# Fitting a minibinder to a loop-rich surface

The surface covered by this 86-residue minibinder is mostly loops, including an acidic, proline-containing stretch and a neighbouring segment bearing a methionine. It belongs to the target, a pyridoxamine 5'-phosphate oxidase N-terminal domain-containing protein from Actinomycetes.

Target: MTNWTQFETEAPDLAKAVAARFEAHKHHVLATLRKDGSPRVSGTEIEFYEGALLLGSMVGARKVQDLQRDPRFSLHSNPGHHTMEGGDAKLSGRAEEILGERKQQILAHYPDEIPEAEVFELGLDEVVLTTVDGDHLYVDLWRPGAEVTRFTK

Starting binder: SKLLSLFKQKKYKEAIDYFYEEAENFKYIYEKNGDDKKLVKAHVIAFFAAVLYGDEEAESKVIELAREYLDKDKYARFIEIIIYNL

Structure prediction before any mutation:
Amino acid sequence: MTNWTQFETEAPDLAKAVAARFEAHKHHVLATLRKDGSPRVSGTEIEFYEGALLLGSMVGARKVQDLQRDPRFSLHSNPGHHTMEGGDAKLSGRAEEILGERKQQILAHYPDEIPEAEVFELGLDEVVLTTVDGDHLYVDLWRPGAEVTRFTK
Amino acid sequence: SKLLSLFKQKKYKEAIDYFYEEAENFKYIYEKNGDDKKLVKAHVIAFFAAVLYGDEEAESKVIELAREYLDKDKYARFIEIIIYNL
Repeated sequence: MTNWTQFETEAPDLAKAVAARFEAHKHHVLATLRKDGSPRVSGTEIEFYEGALLLGSMVGARKVQDLQRDPRFSLHSNPGHHTMEGGDAKLSGRAEEILGERKQQILAHYPDEIPEAEVFELGLDEVVLTTVDGDHLYVDLWRPGAEVTRFTK
Repeated sequence: SKLLSLFKQKKYKEAIDYFYEEAENFKYIYEKNGDDKKLVKAHVIAFFAAVLYGDEEAESKVIELAREYLDKDKYARFIEIIIYNL
């Protein structure tokens, strides 16, 4: 699984810009797969912790059940600005559930606001950052082991 | 707390019923002690107990009690938690 640290190492400028998009707002949009393969979108929060990008949610939440069945996800940064300030970011990959002692260590680091959480590390297969600068639209694409490709529109 | 213990034991109906009995008392105790997080958490536990039990009427009742017993800021936090963890 490609973690956030590998992304930062391979594409440091892009990782900084993408992190800034996710840090600018608390809530983001997660896409997961229902049992029949149809899409589900849900609101979610994420956390950066010790080189991992983490997602946590209530035990039995529908997004949790989806990821436990099919680990594929897509995550879109908060789409709130019509001006595209800072752009928007999209991550795609596979979530891996964190269990046991590591789960408990992670949960102890965060506020105890829900009665029982499940925790996933988001593994990265593809990262896309879309930005606007003057009259140009830029699309930056990264995949593990590759250099960043920029498309200009 | 007894509410959290019932939840952890998956005794969701009992947790909901206990919350109904104690909701006003939770407000009194936790507001007296300045323990806003525990008050909000009690409502969160009850809401998710209702969800896991599969009782939509109980979900609505917990929200109604949250509107009654939580001030504006605590109610907003309660709603935020349940929306982004459901």

All structures and verdicts here come from computation, not from measured binding. Each mutant is built on and compared with the best design so far, called the template. Mutated positions always belong to the binder.

## Around the target's proline and methionine

Q: V44 packs on target I114, and L52 grazes target M58, V59 and G60. What follows from V to W at position 44 and L to I at position 52?

A: The pair is predicted to be strongly deleterious, and no reliable complex emerges. Tryptophan may be too bulky here.

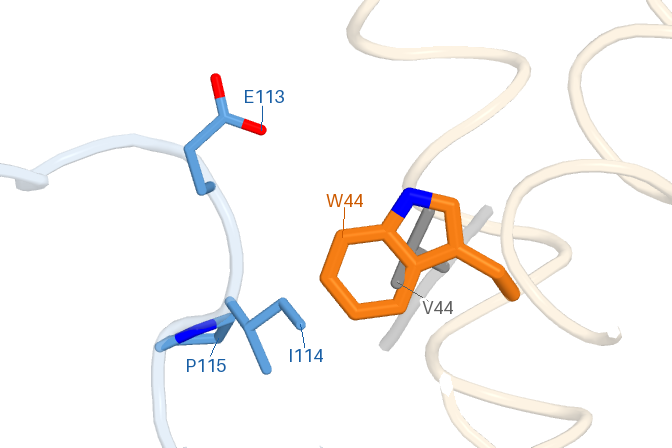
V to W at position 44, with the old side chain gray, the new one orange, and target E113, I114 and P115 blue. Throughout, dashed lines are the polar contacts of just the one model drawn; the text follows the consensus of the predictions, so the two can differ.

Q: N85 makes backbone hydrogen bonds with target S57 and M58 and, like V44, touches target I114. What about V to K at position 44 with N to T at position 85?

A: The predicted effect is severely deleterious, leaving the binder's placement uncertain. Burying a charge could be costly, as could putting beta-branched threonine in a helix.

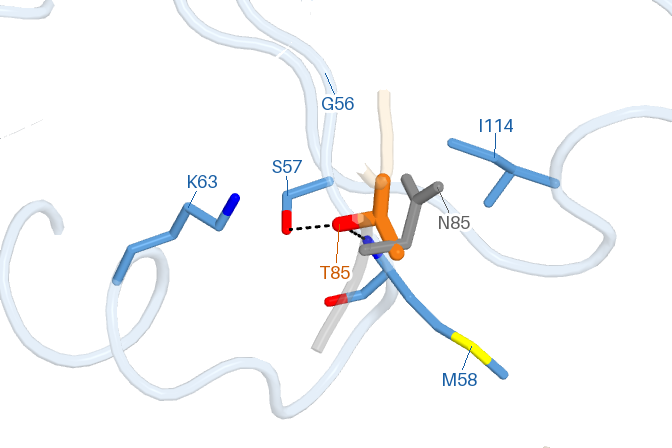
N to T at position 85, near target S57, M58 and I114.

Q: F7 rests on target M58 and P115, while L86 only brushes target S57 and A61 to K63. How do F to Y at position 7 and L to T at position 86 fare?

A: They are predicted to be strongly beneficial, and both enter the template. Y7 lies against target P115 and E116, and T86 against target M58. Binder K37 and V40 engage the acidic loop, though K8 loses its hydrogen bond, K41 its salt bridge and V44 its packing. The more polar replacements may suit partly exposed sites, but neither can be credited alone.

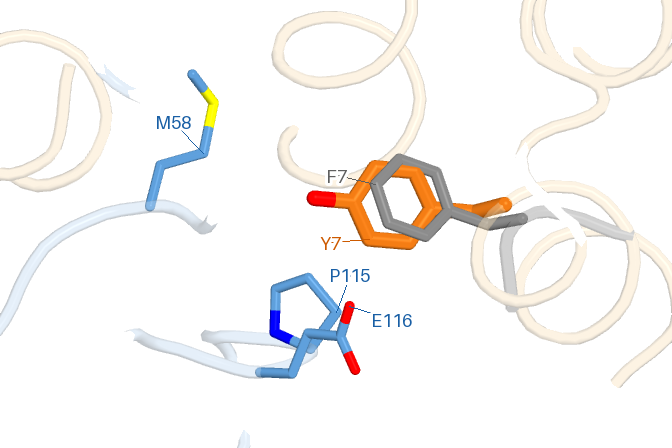
F to Y at position 7, beside target M58, P115 and E116.

Q: K41 now packs on target E113 and P115, and V51 on target M58. What comes of K to Y at position 41 and V to I at position 51?

A: This mutant is predicted to be highly deleterious and yields no trustworthy pose. Removing a positive charge beside the acidic loop may contribute.

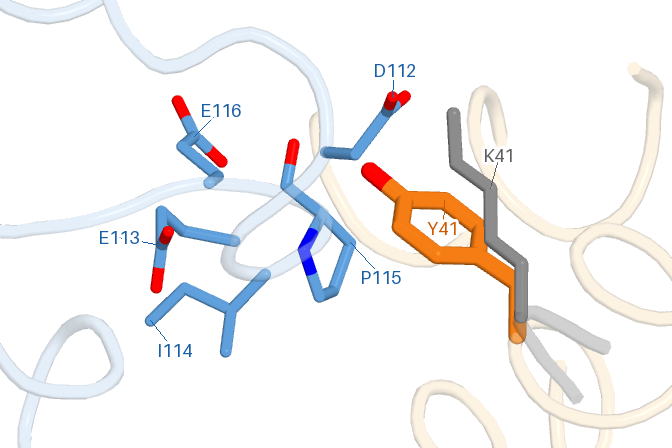
K to Y at position 41, along target D112 to E116.

## The binder's tail and its surroundings

Q: D35 has no steady partner, and T86 touches target M58. What happens with D to G at position 35 and T to Y at position 86?

A: A strongly deleterious effect is predicted. Y86 packs on target A61 instead, while binder Y7 and K37 lose packing on target E116 and D112, respectively. The ring may not fit where threonine sits.

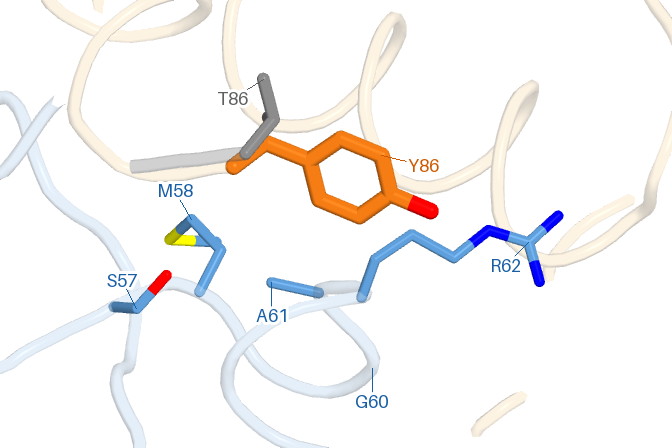
T to Y at position 86, near target M58, A61 and R62.

Q: L4 rests on target P115. What if L to Y at position 4 accompanies T to Y at position 86, beside target M58?

A: This too is predicted to be strongly deleterious. Y4 adds a hydrogen bond to the target P115 backbone, but Y86 makes only glancing contact and binder L52 leaves target G60. Poor tail packing may outweigh the new bond.

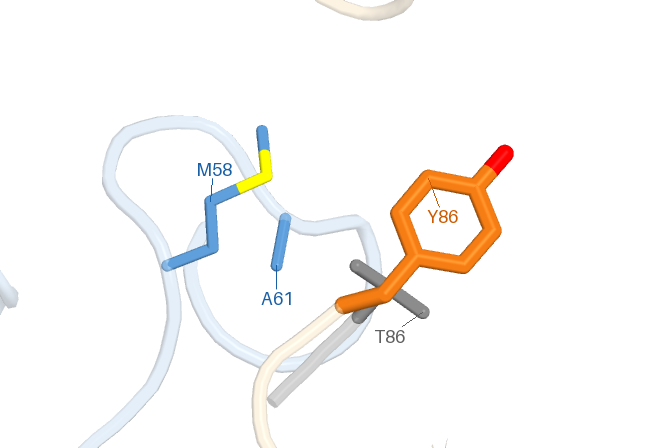
T to Y at position 86, with target M58 and A61.

Q: Y84 covers target H27, G43, T44 and E45 and makes a backbone hydrogen bond to target K63. How does Y to T at position 84 fare alongside T to Y at position 86?

A: The combination is predicted to be severely deleterious, with no dependable pose. Threonine probably cannot fill the ring's place, although Y86 is also suspect.

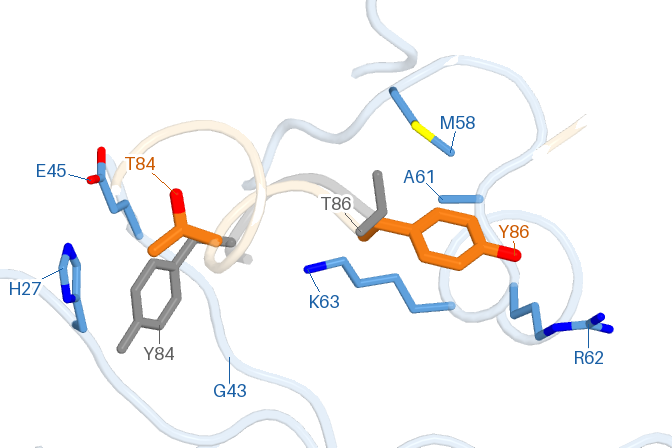
Y to T at position 84 and T to Y at position 86, near target H27, M58 and K63.

Q: L52 packs on target M58 and G60, and Y84 on the patch around target H27. What about L to N at position 52 with Y to N at position 84?

A: Together they are predicted to be highly deleterious, and the binder cannot be placed confidently. Small amides plausibly sacrifice nonpolar packing at both sites.

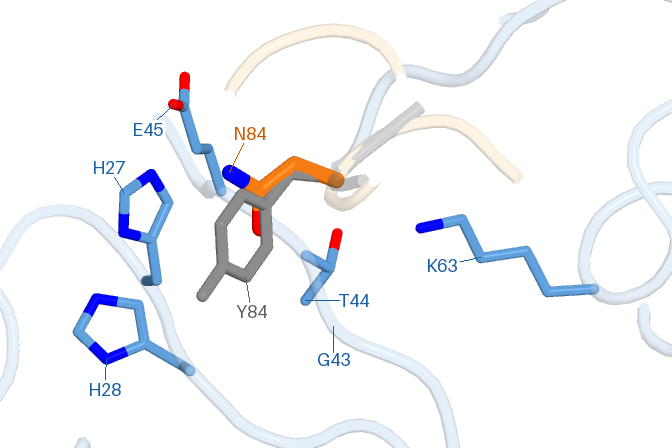
Y to N at position 84, facing target H27, G43, T44 and E45.

Q: N85 bonds to target S57 and M58, and T86 packs on that methionine. What results from N to I at position 85 and T to I at position 86?

A: The result is predicted to be strongly deleterious. I85 packs on target E45 and I114, and I86 on target S57, M58 and I114, but the backbone hydrogen bonds vanish. Binder L4, Y7 and L52 also lose contacts, suggesting that the greasier tail shifts the whole binder.

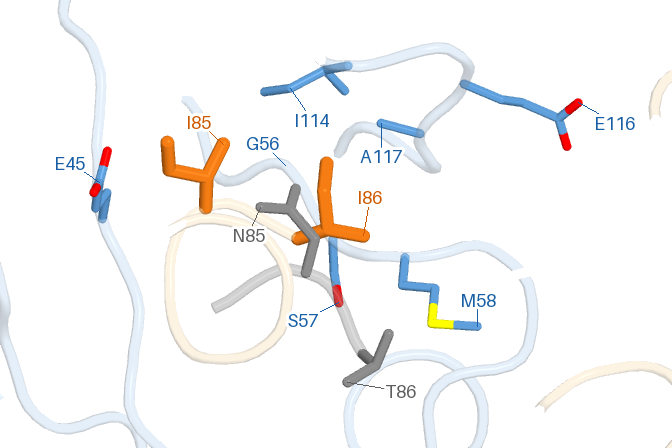
N to I at position 85 and T to I at position 86, near target S57, M58 and I114, with the old binder overlaid on the new pose.

## Along the acidic loop

Q: K37 packs on target D112 and E113, forming a salt bridge with the former, and F48 spans target M58 and P115. What do K to T at position 37 and F to I at position 48 do?

A: Their predicted effect is highly deleterious. Both keep their packing partners, but the salt bridge goes, binder V51 and L52 leave target M58, and binder L4 leaves target P115. Both charge and aromatic bulk may help seat this helix.

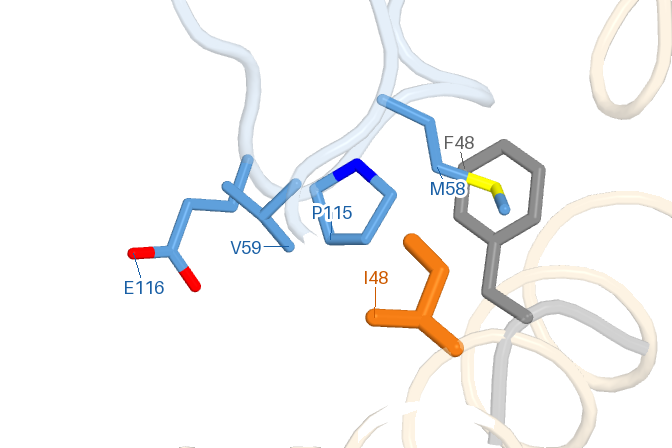
F to I at position 48, near target M58 and P115.

Q: Y7 touches target P115 and E116, and Y84 covers target H27 and G43 to E45. What about Y to W at position 7 with Y to S at position 84?

A: The mutant is predicted to be strongly deleterious. W7 gains packing on target M58 and a hydrogen bond to target E116. S84 hydrogen-bonds to target H27 and keeps the backbone bond, but the ring's packing is gone, and binder K37 and K41 lose packing too. The added bonds apparently cannot compensate.

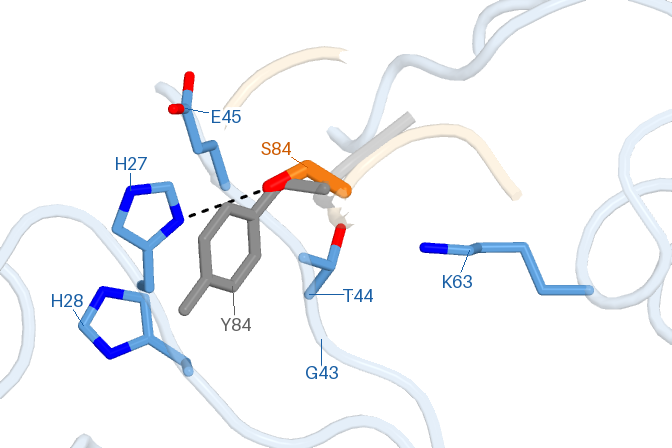
Y to S at position 84, beside target H27, E45 and K63.

Q: R77 forms a salt bridge with target E113 but lies near positive target K26, and I81 packs on target E113 and I114. How do R to N at position 77 and I to K at position 81 fare?

A: They are predicted to be severely deleterious, giving no reliable complex. Losing the bridge and placing a charge against target I114 may outweigh any relief from repulsion.

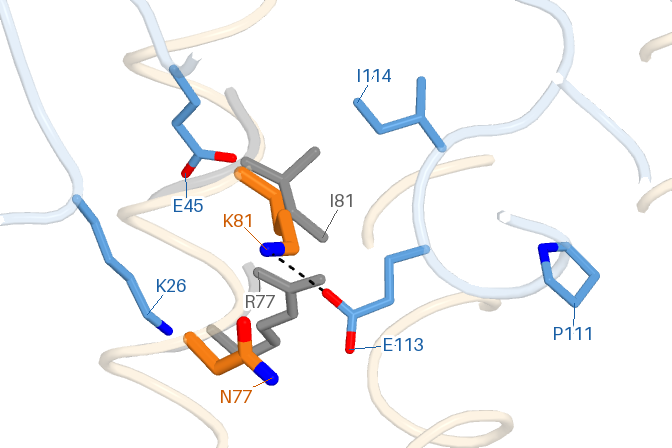
R to N at position 77 and I to K at position 81, near target K26, E113 and I114.

Q: V40 touches target E113, and T86 touches target M58. What follows from V to I at position 40 and T to I at position 86?

A: These modest mutations are predicted to be strongly deleterious. Both retain their partners, while binder Y7 loses target E116 and binder V44 gains target P115. The contacts do not explain so large an effect.

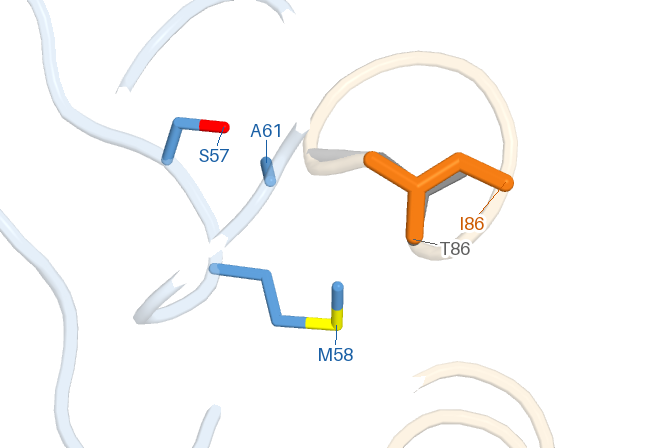
T to I at position 86, beside target S57, M58 and A61.

Q: I45 packs on target P115, while A46 has no steady partner. What happens with I to T at position 45 and A to G at position 46?

A: The pair is predicted to be beneficial and joins the template. T45 only grazes target P115, and G46 still lacks a partner. The contacts offer no clear explanation.

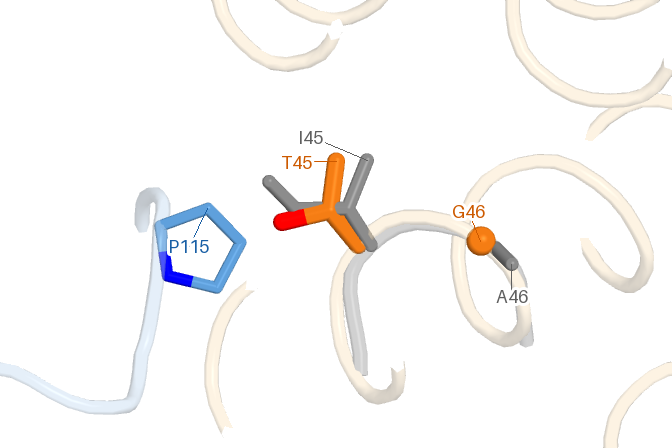
I to T at position 45 and A to G at position 46, with target P115.

Q: K37 lies on target D112 and E113, and T86 on target M58. What comes of K to R at position 37 and T to L at position 86?

A: A highly deleterious outcome is predicted. R37 packs on target P111 and E113, and L86 stays on target M58. Binder K41 gains a salt bridge to target D112, but binder V40, K41 and Y84 each lose some packing. A larger residue at position 86 is again a possible cause.

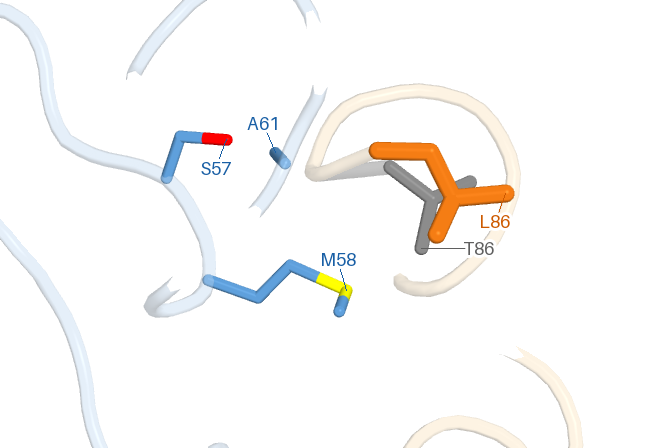
T to L at position 86, near target S57, M58 and A61.

## The C-terminal helix and its neighbours

Q: G54 has no steady partner, and N85 makes backbone bonds with target S57 and M58. What about G to D at position 54 with N to Q at position 85?

A: This mutant is predicted to be beneficial and becomes the template. Q85 keeps those bonds, hydrogen-bonds to target Y110 and packs on target I114, while D54 just brushes target R62. Glutamine's longer reach is a plausible reason, though the new negative charge may also help.

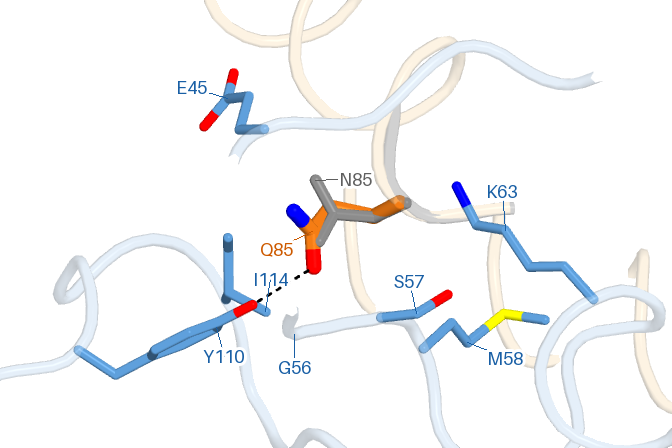
N to Q at position 85, among target S57, M58, Y110 and I114.

Q: L52 packs on target M58 and G60. E80, although near negative target E45, forms a salt bridge with target K26 and a hydrogen bond with target H27. How do L to A at position 52 and E to L at position 80 fare?

A: The pair is predicted to be strongly deleterious. A52 scarcely reaches target M58, L80 only skims target H27, and binder Q85 loses its bond to target Y110. Alanine is probably too short, and leucine cannot supply glutamate's polar interactions.

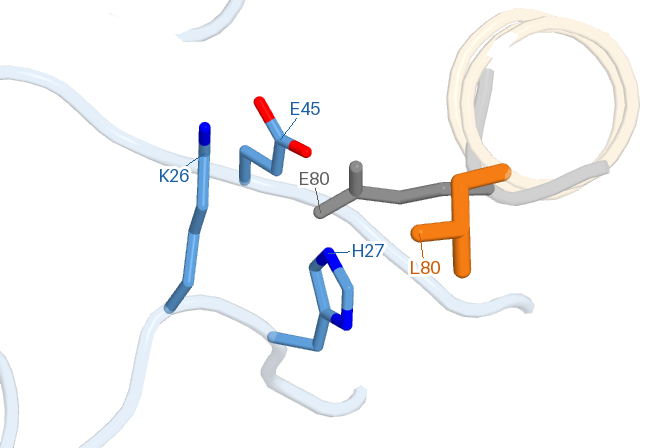
E to L at position 80, facing target K26, H27 and E45.

## The whole interface

The best design carries Y7, T45, G46, D54, Q85 and T86, a set predicted to be strongly beneficial relative to the start, and its interface is modelled with confidence.

Final binder: SKLLSLYKQKKYKEAIDYFYEEAENFKYIYEKNGDDKKLVKAHVTGFFAAVLYDDEEAESKVIELAREYLDKDKYARFIEIIIYQT

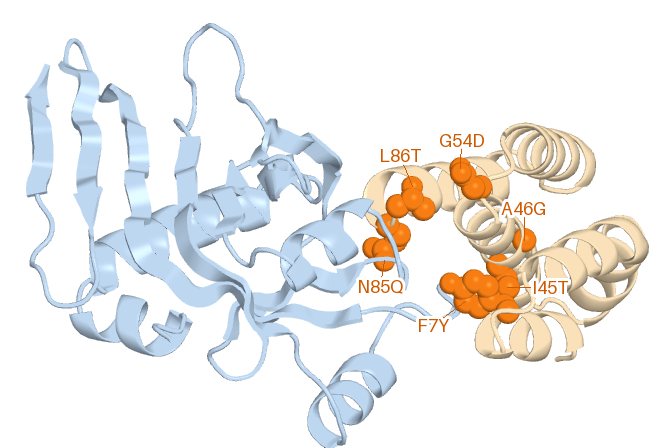
The final complex, with the target pale blue, the binder pale orange and side chains that differ from the start as orange spheres.

Because mutations come in pairs, preferences at single positions are inferences. The predictions favor nonpolar or aromatic cover for target M58 and P115, supplied by binder L4, Y7, F48, V51 and L52. Along target D112 to I114, they favor positive residues at binder positions 37, 41 and 77, with aliphatic packing at 40 and 81. In the binder's C-terminal helix, they favor E80 against target K26 and H27, an aromatic ring at 84, and a glutamine at 85 that preserves the backbone bonds while reaching target Y110. Small residues suit binder positions 45, 46 and 86.

The predictions disfavor bulk or charge at binder position 44, lysine at 81, beta-branching at 85 and larger hydrophobic residues at 86. They also disfavor shrinking the side chains at 48, 52 or 84, even when new hydrogen bonds appear.